# Design review: an antibody Fv against a bacterial bAvd-like domain-containing protein

Target, a bacterial bAvd-like domain-containing protein: MNYQRLPIWQQANRLLFELEISVKQFSRYHKYSVGLELRQTVLRLCKAIHRAFTRKNSKIKCIQHVVELIDDLKFQLQLTKELKAFKNFAQYEQLAELVVSLGKQAGGWFKQAKAEVNKVKLSVNLN

Starting Fv, numbered sequentially along each chain: VH: QVQLQESGPGLVKPSETLSLTCTVSGFSDGPYLRHWVRQAPGKGLEWLGVIIDPEFIFYNTPFTSRLTISVDTSKNQFSLKLSSVTAADTAVYYCARGSIFEGPHWGQGTLVTVSS VL: EIVLTQSPDFQSVTPKEKVTITCRASQSVDDALHWYQQKPDQSPKLLIKHADTLESGIPSRFSGSGSGTDFTLTINSLEAEDAATYYCQQNYDASRTFGQGTKLEIK

This is the structural model for those sequences.
Amino acid sequence: MNYQRLPIWQQANRLLFELEISVKQFSRYHKYSVGLELRQTVLRLCKAIHRAFTRKNSKIKCIQHVVELIDDLKFQLQLTKELKAFKNFAQYEQLAELVVSLGKQAGGWFKQAKAEVNKVKLSVNLN
Amino acid sequence: QVQLQESGPGLVKPSETLSLTCTVSGFSDGPYLRHWVRQAPGKGLEWLGVIIDPEFIFYNTPFTSRLTISVDTSKNQFSLKLSSVTAADTAVYYCARGSIFEGPHWGQGTLVTVSS
Amino acid sequence: EIVLTQSPDFQSVTPKEKVTITCRASQSVDDALHWYQQKPDQSPKLLIKHADTLESGIPSRFSGSGSGTDFTLTINSLEAEDAATYYCQQNYDASRTFGQGTKLEIK
Repeated sequence: MNYQRLPIWQQANRLLFELEISVKQFSRYHKYSVGLELRQTVLRLCKAIHRAFTRKNSKIKCIQHVVELIDDLKFQLQLTKELKAFKNFAQYEQLAELVVSLGKQAGGWFKQAKAEVNKVKLSVNLN
Repeated sequence: QVQLQESGPGLVKPSETLSLTCTVSGFSDGPYLRHWVRQAPGKGLEWLGVIIDPEFIFYNTPFTSRLTISVDTSKNQFSLKLSSVTAADTAVYYCARGSIFEGPHWGQGTLVTVSS
Repeated sequence: EIVLTQSPDFQSVTPKEKVTITCRASQSVDDALHWYQQKPDQSPKLLIKHADTLESGIPSRFSGSGSGTDFTLTINSLEAEDAATYYCQQNYDASRTFGQGTKLEIK
């Protein structure tokens, strides 16, 4: 419930929506191969964001997994473009912009989470 | 308000490298499509390339061997280097920035002359 | 390379009249076709995106139509401030290209 207000969650859902539109326009050959792979990675990303929000232990590792999935998406988008599965370059470019935006947000979240862990360690040591 | 400003030498010798920087001021949030476009005197517009981040750079085909576009987010700048220039590279050079959320903002353009 | 050919190259028009500019692509670009306006000594300005979608802040007298290879920019009631050169531009492939431009002047 609270995770739905996170900017990174909202961006991941925007990516999911735009990707669904794009994959619908793939040829049948690509739709059920690279298209399916892209859709599955975005769904795993959404799940990983939810898990990283709700976990109290190992939060850093959970957010790192979010970052890794975003990096996987960047690679998958480039391969999908090289296979000429996108209807046009504009679709690919739009998805690339969204994935880069997600990467910046995940990086910021990772940095924030590391700072919170260090703050807790300092307060325990100083008390 | 977002503002873009091109800067760099106005005169470049043949065979050397043309180097320009676009500085973005005002508001800067998230990734953007950062373009370079040029216009030879009395001619039409020619798109050179775009950078979203270092992993997503796309060049116009005739320029792939000579053109390098880069970004420095710490300075809110992105740059163009065009190597091995000739008189044919004399043009007004524009930088532009856009996103899926808002249309592009353009710099005012800077004339670069390639001459001995 | 996708070549965009505009017509006419030049047009002198009376204020309040309707103006039509065409753009023909050498191959289908679907709706990945956009229109720019460039006034003298100014940078280009996006008018129409995706063939028919008016950019925010652009007057409603501008409209676009077409898909595939044939596209049209229309100015329904020309105003003096519309004197400019108009370019179509495609991003159907990675190498964006512009048309050669259509210069509009006011009589």

All structures and changes in binding described here were predicted by computation, and none was measured.

## 1. VH F56E + VL D30Y

The variant carrying VH F56E + VL D30Y was a far poorer predicted binder than the starting design, which remained the incumbent. VH Phe56, in CDR-H2, had rested against a helical patch of the target made of Lys74, Gln78, Tyr92, Ala96 and Val100. VL Asp30, in CDR-L1, had formed a salt bridge with target Lys87.

The variant could not be placed reliably on the target. Putting a carboxylate on a partly nonpolar patch and removing a charge pair could each have been costly, but their effects were not separated.

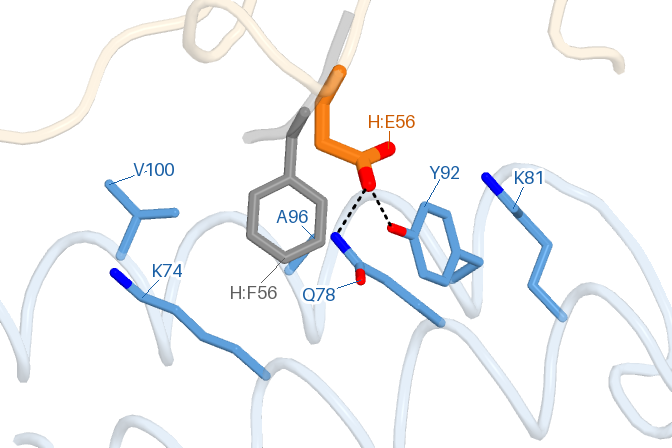
VH F56E with target Lys74, Gln78, Lys81, Tyr92, Ala96 and Val100, showing the old side chain in gray, the new one in orange and target residues in blue. Each close-up shows one of several predicted models, with close polar atoms joined by dashes; the discussion ignores those that don't recur across predictions.

## 2. VL N91Y

VL N91Y was predicted to destabilize the complex severely and was dropped. In CDR-L3, Asn91 had made a backbone-to-backbone hydrogen bond with target Ala90. No dependable pose emerged with tyrosine. Since tyrosine has the same backbone groups, the likely problem was its ring, which may have kept the loop from approaching closely enough.

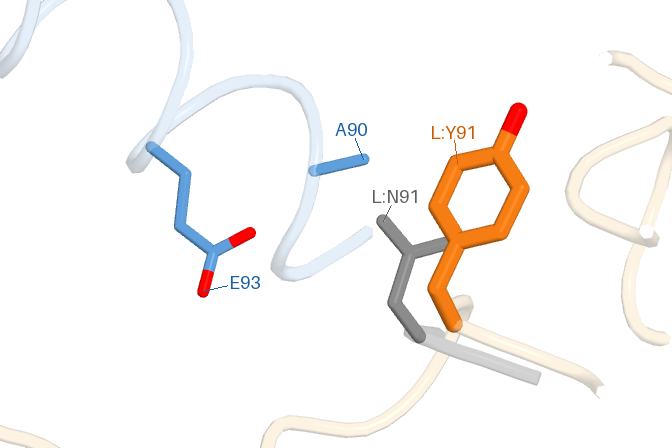
VL N91Y beside target Ala90 and Glu93.

## 3. VH G98Y

VH G98Y was predicted to be harmless but no improvement, so the incumbent stood. Gly98, in CDR-H3, had no persistent contact with the target, and tyrosine only grazed target Glu97. Nearby, VH Phe101 gained packing against target Gln11. The position apparently had room for a ring but offered it little surface to bury.

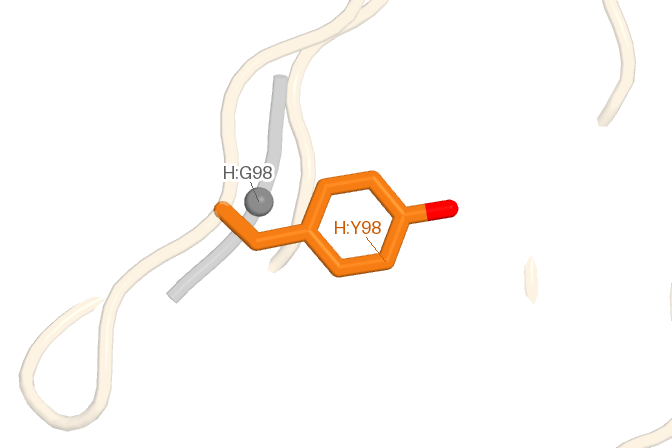
VH G98Y, with no target residue near enough to be drawn.

## 4. VH F56Y

VH F56Y was expected to reduce affinity sharply and was not kept. Phenylalanine had fitted against the patch around target Tyr92, Ala96 and Val100, whereas the tyrosine variant had no trustworthy binding geometry. The only chemical difference was a hydroxyl, which suggested a snug site with either no space or no hydrogen-bond partner for a polar tip.

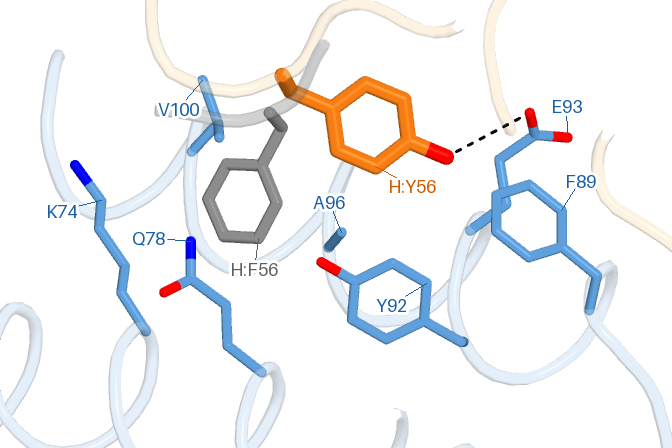
VH F56Y among target Lys74, Gln78, Phe89, Tyr92, Glu93, Ala96 and Val100.

## 5. VL A94S

VL A94S gave a far better predicted binder, which became the incumbent. This CDR-L3 residue lay against target Phe89 both as alanine and as serine, so the contacts did not explain the gain. A small hydroxyl can steady a loop or suit a partly exposed position, but either explanation was conjecture here.

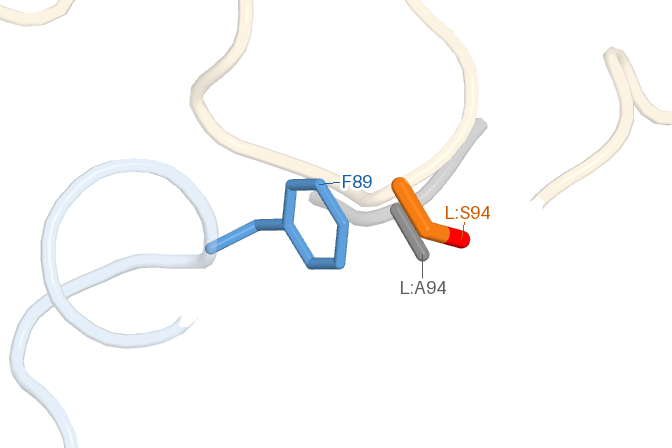
VL A94S next to target Phe89.

## 6. VH L33Q

Made on the new incumbent, VH L33Q left predicted affinity about the same and was not carried forward. Leu33, in CDR-H1, had leaned on target Glu93 and Glu97. Glutamine kept the packing on Glu93 and formed a hydrogen bond to Glu97.

Meanwhile, target Glu97 lost its backbone hydrogen bond with VH Tyr32 and its packing with VH Ile52. The new polar contact seemed to replace existing interactions without adding to their strength.

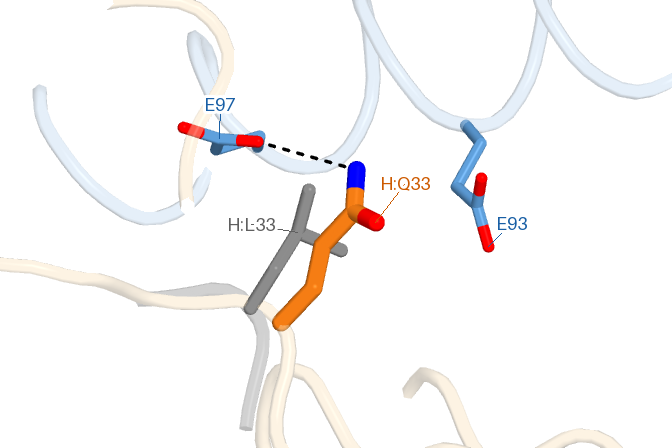
VH L33Q with target Glu93 and Glu97.

## 7. VL D93T

VL D93T was predicted to be neutral, and the incumbent was retained. Aspartate and threonine at this CDR-L3 position both made only glancing contact with target Phe89. The negative charge therefore appeared dispensable, at least when another small polar residue took its place.

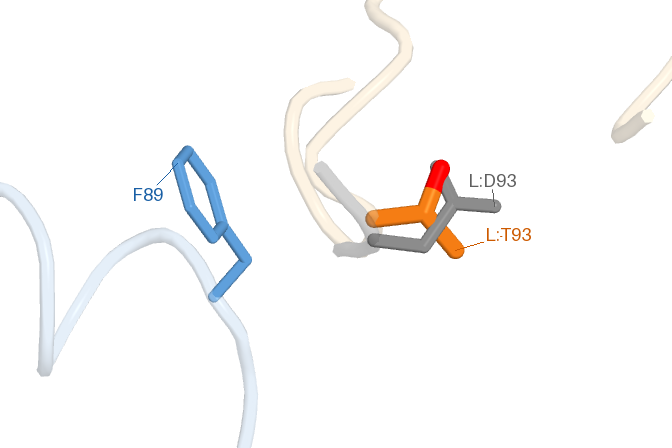
VL D93T near target Phe89.

## 8. VH L33F + F56W

Together, VH L33F + F56W were predicted to be very harmful, and neither was kept. VH Leu33 had packed against target Glu93 and Glu97, with VH Phe56 on the neighboring patch around target Ala96 and Val100. With both enlarged, the placement of the Fv became uncertain. Crowding against the helical surface was a plausible cause, though neither edit was tested alone.

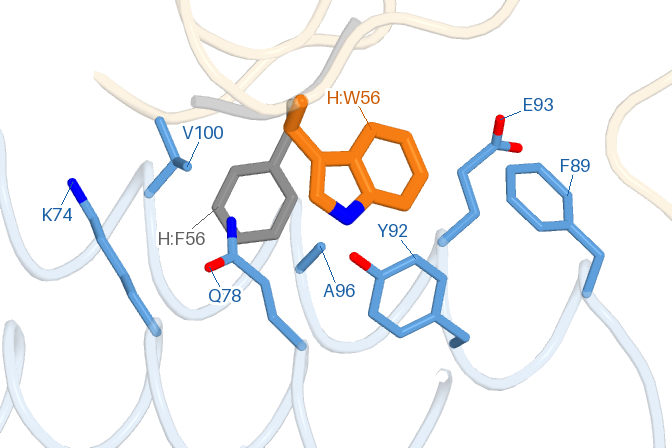
VH F56W, laid onto the incumbent's pose, with target Lys74, Gln78, Phe89, Tyr92, Glu93, Ala96 and Val100.

## 9. VH I52H + VL N91W

A large loss of affinity was expected from VH I52H + VL N91W, and the pair was set aside. VH Ile52, in CDR-H2, had covered target Ala96, Glu97 and Val100. VL Asn91 had packed against target Ala90 as well as bonding to its backbone.

The variant yielded no reliable complex to inspect. Tryptophan may have posed the same problem of bulk as tyrosine at VL position 91, and histidine may have matched the aliphatic contacts poorly, but the loss could not be assigned to either.

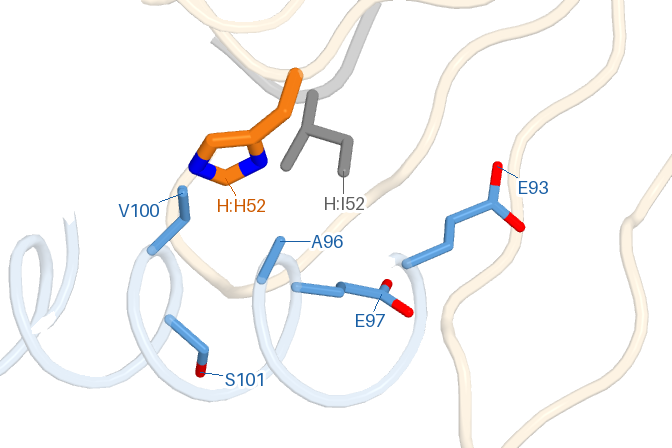
VH I52H, overlaid on the incumbent's pose, with target Glu93, Ala96, Glu97, Val100 and Ser101.

## 10. VL D93L

VL D93L made a much poorer predicted binder and was discarded. Asp93 had only brushed target Phe89, yet the leucine variant had no convincing pose, a result that so marginal a contact did not explain. Because threonine had been tolerated, loss of charge alone was an unlikely cause. A small polar side chain here may have helped CDR-L3 hold its shape.

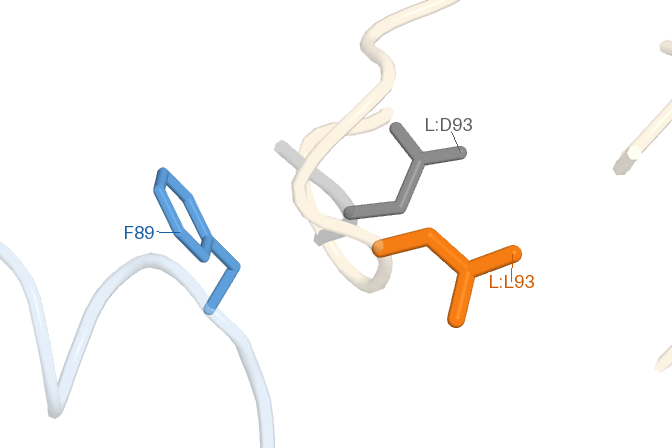
VL D93L near target Phe89.

## 11. VH F58G + F101D

VH F58G + F101D was predicted to destabilize the complex greatly, leaving the incumbent in place. Phe58, in CDR-H2, had packed against target Phe89 and Tyr92, and glycine made no lasting contact. Phe101, in CDR-H3, had touched target Arg14, Glu18, Gln94 and Leu98, while aspartate made only a salt bridge to Arg14.

CDR-H1 contacts also shifted. VH Pro31 gained packing on target Glu97, Val100 and Ser101, as VH Tyr32 lost its contacts with target Glu97, Ser101 and Lys104. The new interactions probably could not make up for the lost aromatic packing, though each edit's share remained unknown.

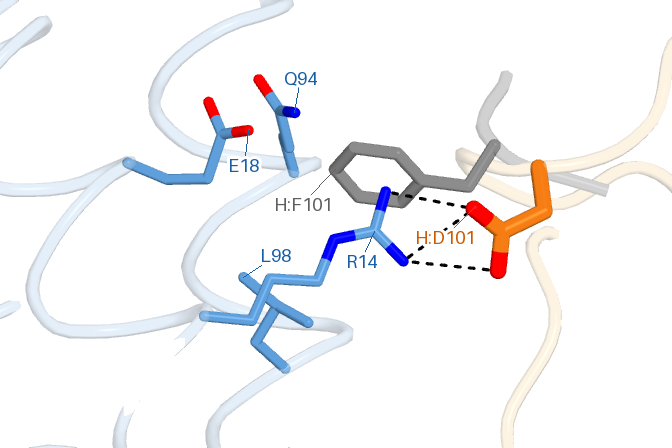
VH F101D with target Arg14, Glu18, Gln94 and Leu98.

## 12. VL A32D

VL A32D was predicted to be strongly harmful and was not adopted. Ala32, in CDR-L1, had sat just within reach of target Asn88 and Ala90. Aspartate formed a hydrogen bond to Asn88, but VL Asn91 lost both its backbone hydrogen bond and its packing with target Ala90. The carboxylate appeared to gain its contact at the expense of a more valuable one in CDR-L3.

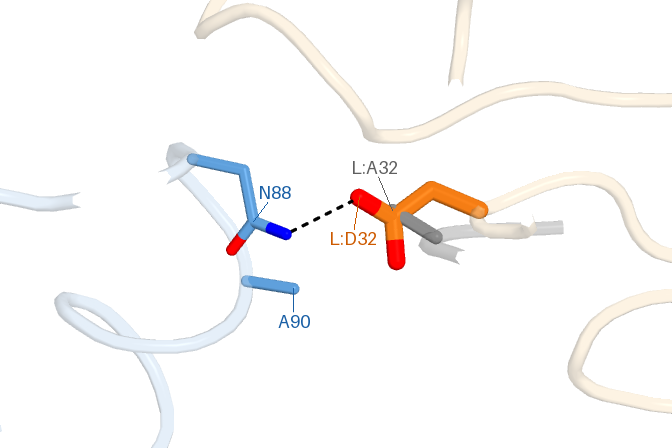
VL A32D beside target Asn88 and Ala90.

## 13. VL A32V

VL A32V was expected to enhance affinity, and it joined VL A94S in the incumbent. Where alanine had made only slight contact, valine packed against target Ala90. VL Asn91 also gained a hydrogen bond to target Glu93, although VL Asp30 lost its packing on target Lys87. Unlike aspartate, a modestly larger nonpolar group seemed to fill the gap while supporting the neighboring loop.

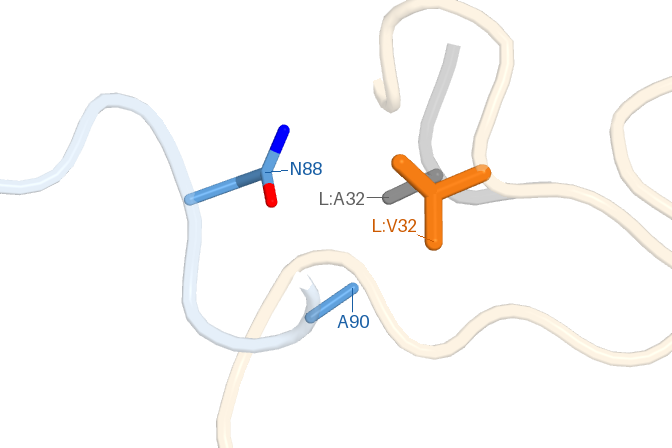
VL A32V beside target Asn88 and Ala90.

## 14. VH P31V + D53S

VH P31V + D53S was predicted to stabilize the complex, and both edits were kept. In the incumbent, CDR-H1 Pro31 had only skimmed target Glu97, whereas valine lay against target Val100, Ser101 and Lys104. In CDR-H2, serine preserved the packing of Asp53 on target Val100 but gave up its salt bridge to target Lys74.

VH Tyr32 also lost its backbone hydrogen bond to target Glu97 and its packing on target Ser101 and Lys104. The valine contacts may have outweighed these losses, particularly as VH Glu55 still paired with target Lys74, but neither edit could be credited alone.

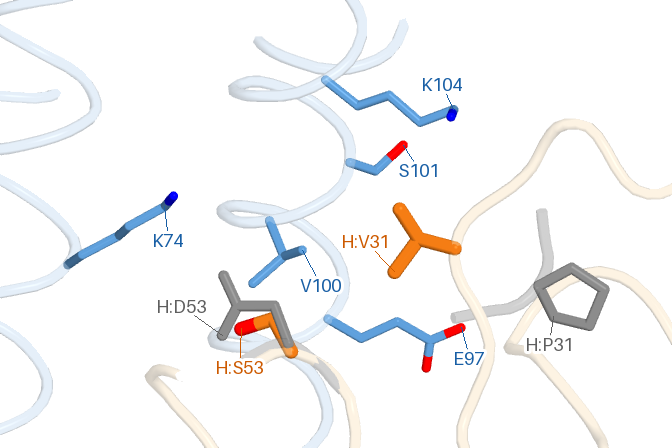
VH P31V + D53S with target Lys74, Glu97, Val100, Ser101 and Lys104.

## The resulting design and what the predictions favored

The best design overall: VH: QVQLQESGPGLVKPSETLSLTCTVSGFSDGVYLRHWVRQAPGKGLEWLGVIISPEFIFYNTPFTSRLTISVDTSKNQFSLKLSSVTAADTAVYYCARGSIFEGPHWGQGTLVTVSS VL: EIVLTQSPDFQSVTPKEKVTITCRASQSVDDVLHWYQQKPDQSPKLLIKHADTLESGIPSRFSGSGSGTDFTLTINSLEAEDAATYYCQQNYDSSRTFGQGTKLEIK

It carried VH P31V + D53S and VL A32V + A94S. It was a far better predicted binder than the starting Fv, and its interface was modelled with confidence.

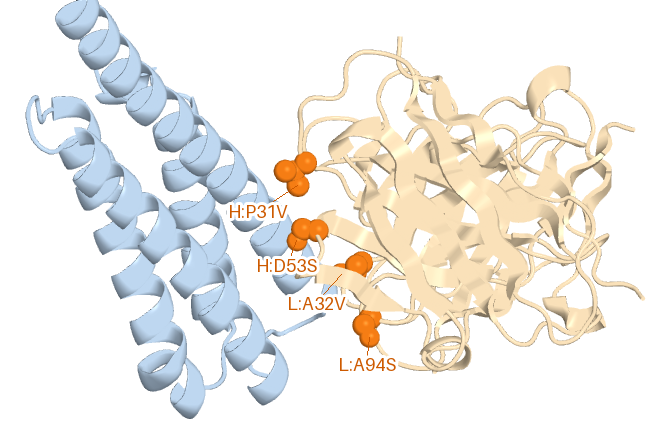
The whole final complex, with the target in pale blue, the binder in pale orange and the side chains that differ from the start as orange spheres.

On VH, the predictions favored closely fitted nonpolar side chains against the target's helices. Phe56 lay on the patch around target Tyr92, Ala96 and Val100, with Phe58 against target Phe89 and Tyr92. VH Val31, Leu33, Ile52 and Ile100 covered the stretch from target Glu93 to Lys104, and glutamine was an acceptable alternative at VH position 33.

On VL, they favored a close approach to target Lys87 through Ala90. That meant keeping the backbone hydrogen bonds of VL Asn91 and Tyr92, with valine at position 32, serine at 94 and a small polar residue at 93. Salt bridges completed the modelled interface: VH Asp29 with target Lys104, VH Glu55 with target Lys74, VL Asp30 with target Lys87, and VL Arg96 with target Glu93.

The predictions argued against replacing VH Phe56, even with tyrosine, and against removing the VH Phe58 and Phe101 rings together. On VL, they disfavored a large aromatic at position 91, leucine at 93 and aspartate at 32. Overall they favored small adjustments around the existing contacts over new polar bonds that displaced established packing or backbone pairing.